Design review of a minibinder against endoribonuclease YbeY

Target, YbeY from Actinomycetota: MREAARASLTAVGLADGHLAIALVEEERMRDLNATHRGVDRPTDVLSFPIDGAQPSAGPRELGDVVICPEHTADLEEAVVHGVLHLCGHDHERDDGEMLSLQRRVLRELRA

Starting binder, 76 residues: GLQPVSVTARVRFGGVLRLVRYSQMRVPESDSDEEIEAYIRARLARKLEILRARGLDLVPADKESEAEIEIEIERN

The predicted pose of the binder on its target:
């Protein structure tokens, strides 16, 4: 997980940013997804930005990537996906740019 | 003078594991591991407070004493 997070930050030019990865159980993820997205069921990953990509007065705290391992087939992919979301990417509103970046990051991480 | 340190923190509560890494922090060379750990614990508590305000309540404020926190310091 640490290498996947660092590779993602490097790819977006934020290698000096701090982030947290939170692993949660299915019940907790269901509660978070209901509160955060309005959907009463578990999901694989949620992102909670603090600073995101913006500079701050102190060390940059991008935020938390929250992952439910029981609903995640590829943990490294979930981490990369979550970090890109912390940085403001949105694969539902772009022309595949986020998913292309995610694929490139994973390919380089695994090479 | 100052020295670079990297810190990995693991916070466990109620089936939650929060992993945080602070890379290359500049701390006084005279700081003990205990002093660095105290700083990191205060920082963790502050970030949990911010996250609660943003809807992520991983460790409730009145239960922070029940969280297990493991801190690993790497001096470079």
């Amino acid at each position: 997980m640490r290498e996947a997070a660092r590779a993602s930050l490097t790819a977006v030019g934020l290698a000096d940013g701090h982030l947290a990865i939170a692993l949660v159980e299915e019940e907790r993820m269901r509660d978070l997804n209901a509160t955060h997205r309005g959907v009463d069921r578990p999901t694989d990953v949620l992102s909670f930005p603090i600073d995101g990509a913006q500079p701050s007065a102190g060390p940059r705290e991008l935020g938390d990537v929250v992952i439910c391992p029981e609903h995640t087939a590829d943990l490294e992919e979930a981490v990369v996906h979550g970090v890109l979301h912390l940085c403001g990417h949105d694969h539902e509103r772009d022309d595949g740019e986020m998913l292309s970046l995610q694929r490139r990051v994973l390919r380089e991480l695994r090479a | 003078g100052l020295q670079p340190v990297s810190v990995t923190a693991r916070v466990r509560f109620g089936g939650v594991l929060r992993l945080v890494r602070y890379s290359q922090m500049r701390v006084p060379e005279s700081d003990s591991d205990e002093e660095i750990e105290a700083y990191i614990r205060a920082r963790l508590a502050r970030k949990l407070e911010i996250l609660r305000a943003r809807g992520l309540d991983l460790v409730p404020a009145d239960k922070e004493s029940e969280a297990e926190i493991e801190i690993e310091i790497e001096r470079n």

The site centred on a target strand running through L19 to V24. The binder's second strand paired with it, L17 and L19 making backbone hydrogen bonds to target L23 and I21. The binder's first helix and the following loop lay against target L32, F48, I50, V66 and the acidic E61 and D64.

All structures and binding outcomes here were computed predictions, and none was measured in an assay. Each variant was made from and compared with the reference, the best design up to that point. Residues not marked as the target's belong to the binder.

1. Changing G to Y at position 15 was predicted to compromise binding severely. The loop glycine had only grazed target L23, V24 and E25, and with tyrosine the binder could not be placed reliably. The loop may have needed glycine's small size or backbone freedom.

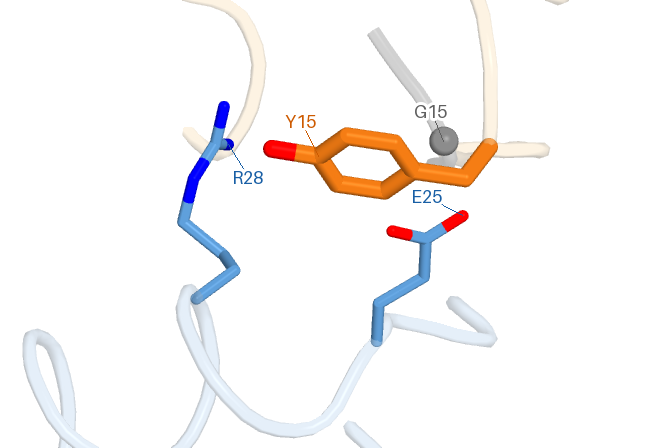
G to Y at position 15, laid onto the reference pose, with the old residue gray, the new one orange and target E25 and R28 blue. Dashes in these pictures mark polar contacts in a single prediction; the text goes by what most predictions agree on, which may be fewer bonds.

2. The binder with S to P at position 23 was predicted to outbind the reference by a wide margin, and replaced it. Serine had brushed target H18, whereas proline packed against target D16. Proline may also have stiffened the loop leaving the paired strand. The gain came although R21 now sat near the like-charged target R6.

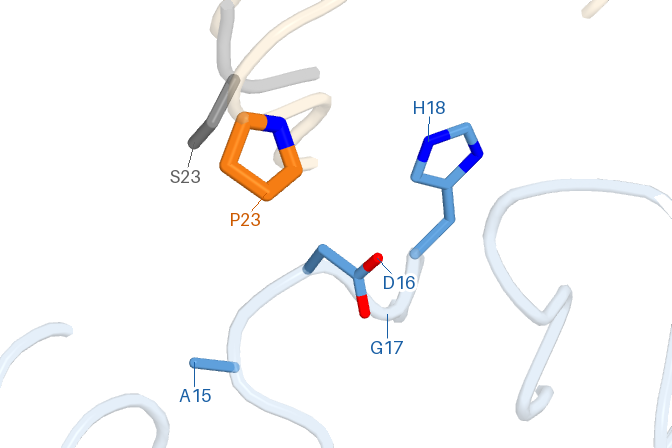
S to P at position 23, beside target A15, D16, G17 and H18.

3. The variant with V to K at position 16, R to E at 18, R to V at 54 and G to R at 55 was computed to be strongly affinity-lowering. No dependable complex emerged. R18 had formed a salt bridge with target D64, which glutamate might repel, but the other changes, facing target V24, L32 and F48 to I50, could also have been responsible.

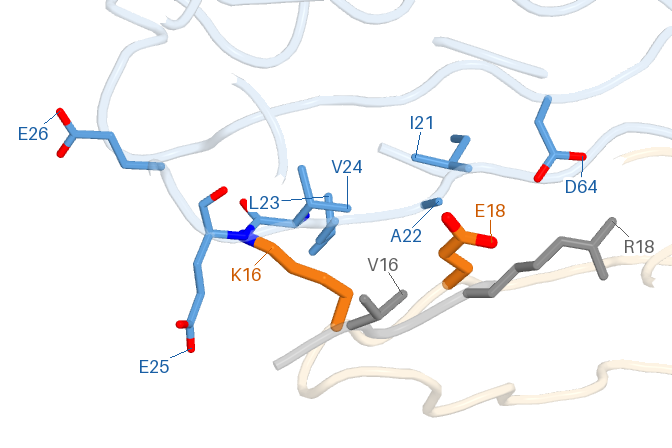
R to E at position 18 and V to K at 16, laid onto the reference pose near target A22, V24 and D64.

4. Four changes were made: R to L at position 21, R to A at 43, K to R at 47 and L to D at 51. The predicted outcome was essentially no change. L21 packed against target R2 and L19 without arginine's repulsion, and R47 formed salt bridges with both target E61 and D64. However, A43 lost the links to target H18 and E61, and D51 put an acid beside target D64. Gains and losses may have cancelled.

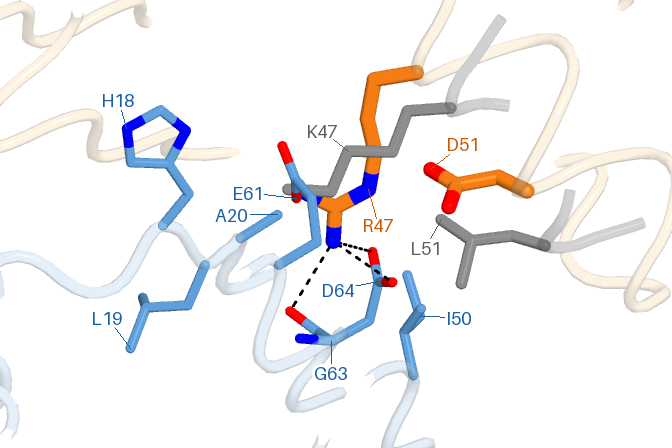
K to R at position 47 and L to D at 51, near target I50, E61, G63 and D64.

5. Changing L to V at position 17, L to Y at 19 and R to K at both 21 and 54 was expected to leave binding about the same. V17 lost side-chain packing against target L23, while Y19 reached target M1 and L23. The lysines preserved charge, and the strand's backbone hydrogen bonds survived, which may explain the tolerance.

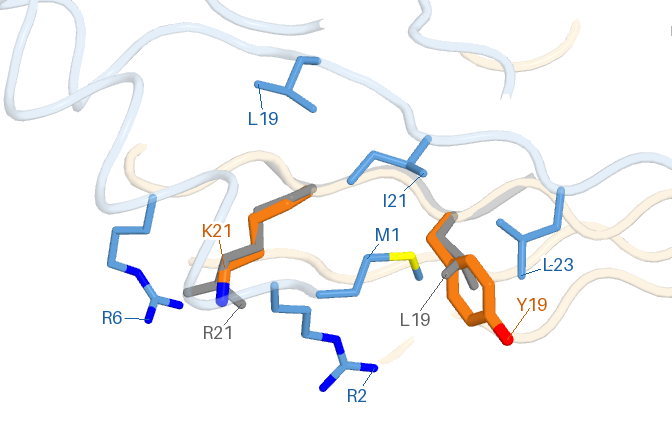
L to Y at position 19 and R to K at 21, near target M1, R6 and L23.

6. The binder with T to D at position 8, G to Y at 15, L to Y at 19 and K to Q at 47 was predicted to underperform the reference badly. Its placement was uncertain. Glutamine could not keep K47's salt bridge to target E61, but Y15 was the likeliest cause, having had a similar effect alone.

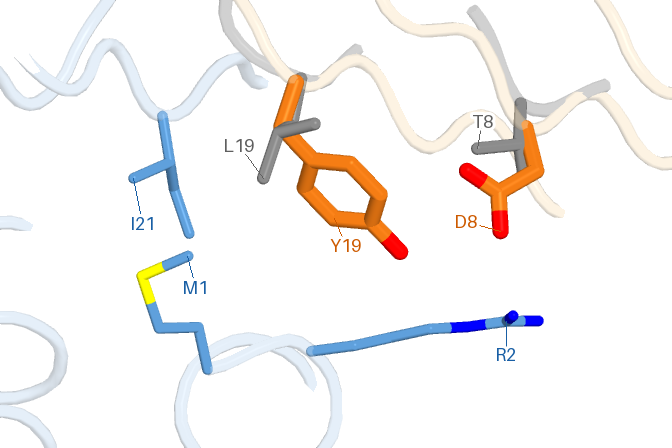
L to Y at position 19 and T to D at 8, laid onto the reference pose near target M1, R2 and I21.

7. The variant with G to W at position 55 was modelled as sharply affinity-lowering. The loop glycine had lightly touched target L32 and F48, and tryptophan left no trustworthy binding mode. Despite these hydrophobic neighbours, the large ring probably crowded the site or distorted the loop.

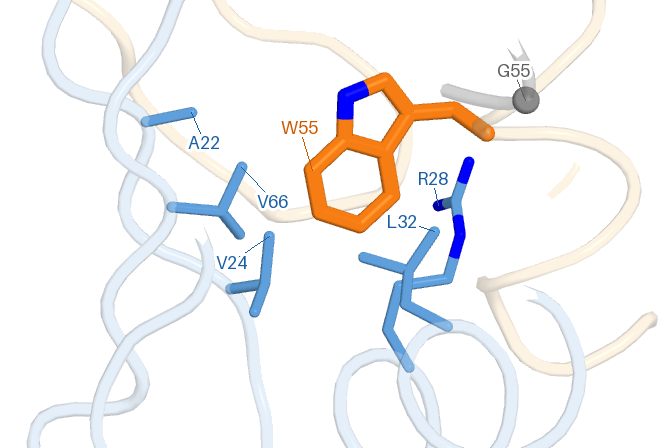
G to W at position 55, laid onto the reference pose near target R28, L32 and V66.

8. One change was made, L to F at position 19, and predicted binding held steady. The ring added packing against target M1 and L23 and the backbone bond to target I21 remained, suggesting that the backbone mattered more here.

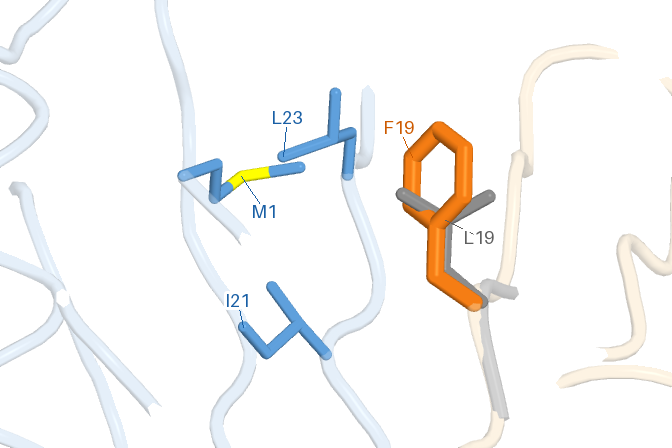
L to F at position 19, beside target M1, I21 and L23.

9. Changing L to S at position 58 was predicted to weaken binding greatly. Leucine had made only glancing contact with target A22, V24, R28 and D64, yet the serine variant could not be positioned with confidence. Leucine may have shielded this patch from water or supported its own loop.

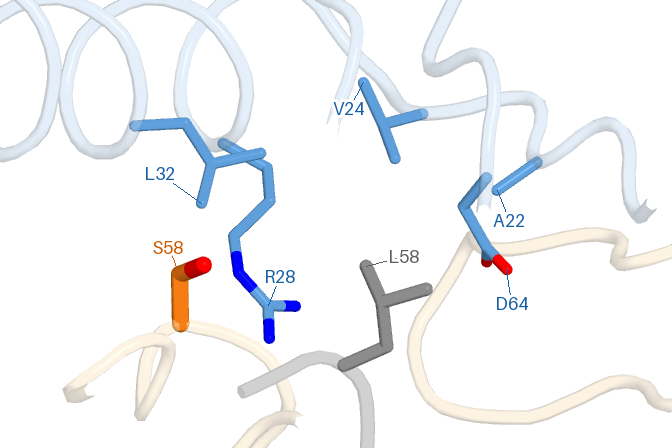
L to S at position 58, laid onto the reference pose near target A22, V24 and R28.

10. The binder with R to V at position 18, V to L at 20, Y to T at 22 and D to W at 57 fell far below the reference in predicted binding. The old strand residues had packed against target H18, A20 and A22, and D57's backbone had bonded to target R28. Without a reliable new complex, no single cause could be identified.

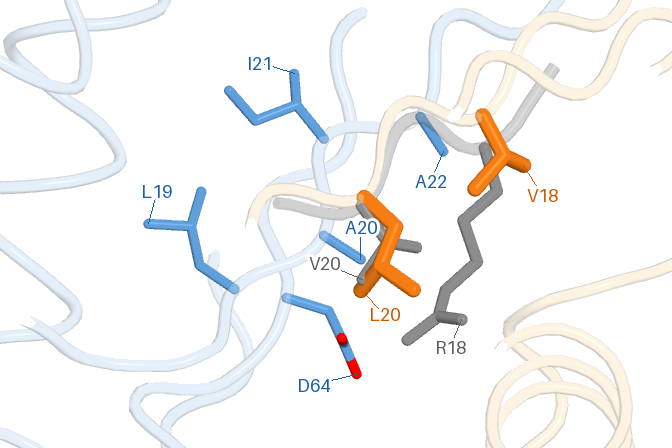
R to V at position 18 and V to L at 20, near target A20, A22 and D64.

11. The variant with L to R at position 58 was computed to lower affinity steeply, and its bound arrangement was unresolved. A charge in place of leucine probably suited neither the nonpolar target A22 and V24 nor the positive target R28.

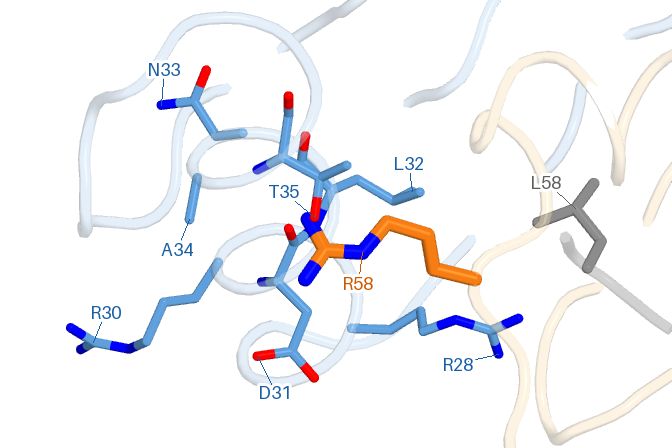
L to R at position 58, laid onto the reference pose near target R28, D31 and L32.

12. L was changed to Q at position 58, and the predicted outcome was a large decline. Glutamine packed against target A22, V24 and V66, but L51 and R54 lost contacts with target I50, as did L56 with target D64. Together with serine and arginine, this suggested that hydrophobic character mattered more here than added contact.

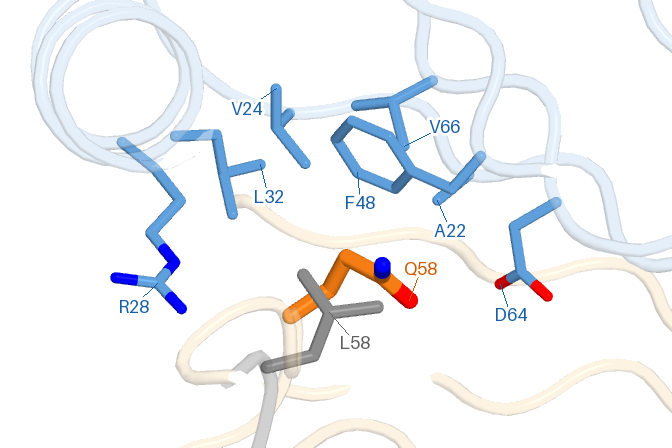
L to Q at position 58, beside target A22, V24 and V66.

13. Changing R to D at position 18 was expected to impair binding heavily. Arginine had lain across target A20 and A22 and paired with target D64, while aspartate gave no credible complex. A short acid probably covered the alanines poorly and repelled target D64.

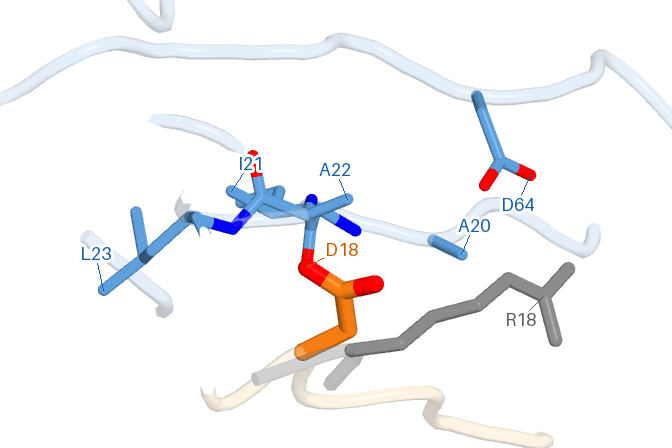
R to D at position 18, laid onto the reference pose near target A20, A22 and D64.

14. The binder with V to M at position 16 roughly matched the reference in predicted binding. Both side chains rested on target V24, and the extra length found no new partner.

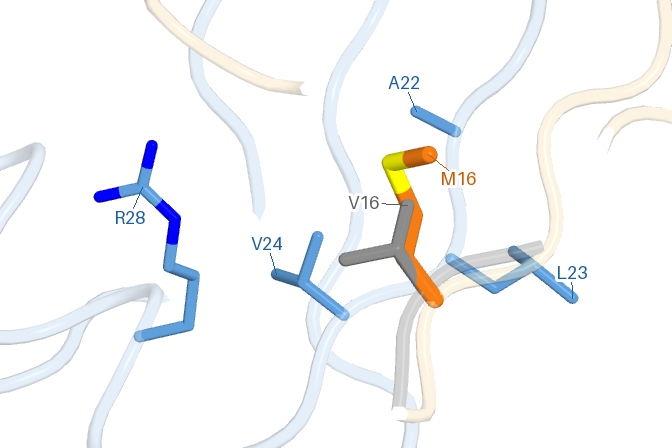
V to M at position 16, near target V24 and R28.

15. The variant with L to M at position 19 was modelled as affinity-preserving. Methionine kept the backbone bond and added packing against target M1, I21 and L23. As with phenylalanine, more contact brought no clear benefit.

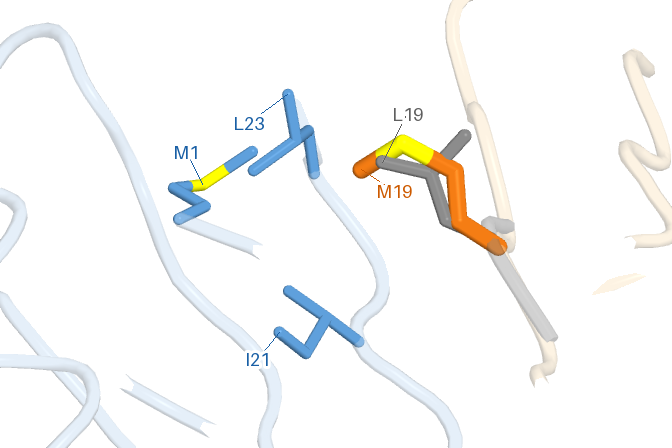
L to M at position 19, beside target M1, I21 and L23.

16. R was changed to L at position 18. The predicted outcome was an improvement, and this variant, which retained P23, became the reference. Leucine kept the packing against target A22 but gave up the salt bridge to target D64. Elsewhere, T8, L19 and R21 gained packing against target R2, M1 and L19 respectively, while the helix lost contacts with target I50. A nonpolar side chain may have seated the strand better over the target's alanines.

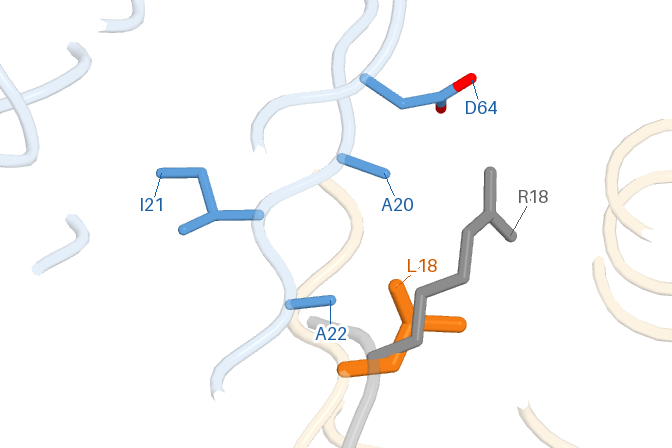
R to L at position 18, near target A20, A22 and D64.

17. Changing R to L at position 21, Y to F at 22, L to D at 51 and L to F at 58 was predicted to improve binding, and all four were carried forward. L21 removed a positive charge beside target R2 and R6, F22 kept the contact with target H18, and F58 packed against target A22, which leucine had only skimmed. D51 sat near the like-charged target D64. Charge relief and hydrophobic packing plausibly outweighed that cost, but no change was tested alone.

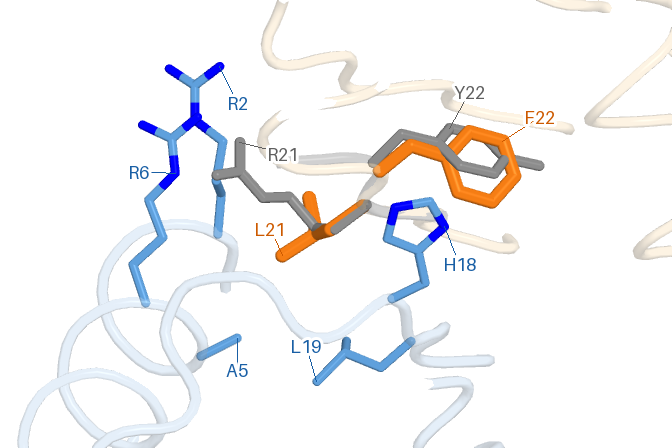
R to L at position 21 and Y to F at 22, near target R2, R6, H18 and L19.

18. The binder with L to I at position 18, P to S at 23, R to A at 43 and E to V at 74 was predicted to underperform the reference. Isoleucine sat more loosely on target A20 and A22, although serine still contacted target D16 and H18. A43 lost the bonds to target H18 and E61, and V74 lost the salt bridges to target R2 and R6. Any of the four could have contributed.

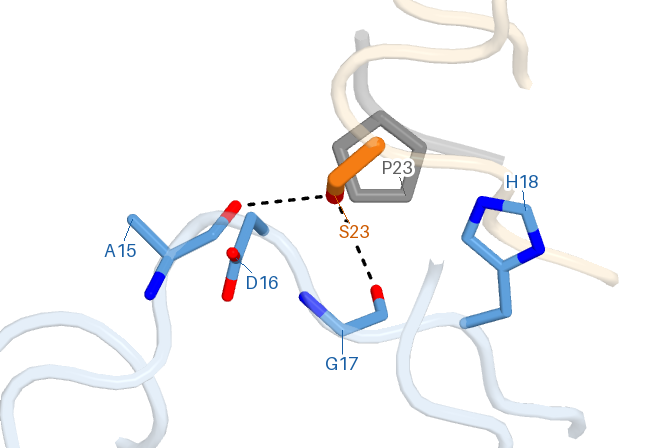
P to S at position 23, beside target A15, D16, G17 and H18.

The best design was variant 17, which differed from the start by L18, L21, F22, P23, D51 and F58. It was predicted to bind far better than the starting binder, with a confidently modelled interface.

Final binder: GLQPVSVTARVRFGGVLLLVLFPQMRVPESDSDEEIEAYIRARLARKLEIDRARGLDFVPADKESEAEIEIEIERN

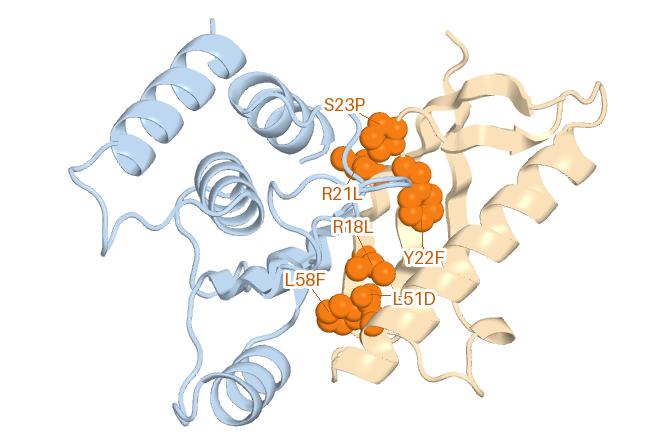
The whole final complex, with the target pale blue, the binder pale orange and side chains that differ from the start as orange spheres.

The predictions favored a binder strand paired through the backbone at positions 17, 19 and 21 with target L23, I21 and L19. The clearest individual gains came from leucine at 18, over target A20 and A22, and proline at 23, against target D16 to H18. Positions 16 and 19 accepted other hydrophobic side chains without benefit. Position 58 appeared to need a hydrophobic residue, leucine or phenylalanine.

Around this core, the favored design set R43, K47 and R54 against target E61 and D64, E72 and E74 against the basic patch of target R2 and R6, an aromatic ring at 22 against target H18, and L56 against target F48. These contacts were not tested individually, and L21, F22, D51 and F58 were favored only as a group. The predictions argued against bulky replacements for G15 and G55, an acid at 18, and polar or charged side chains at 58.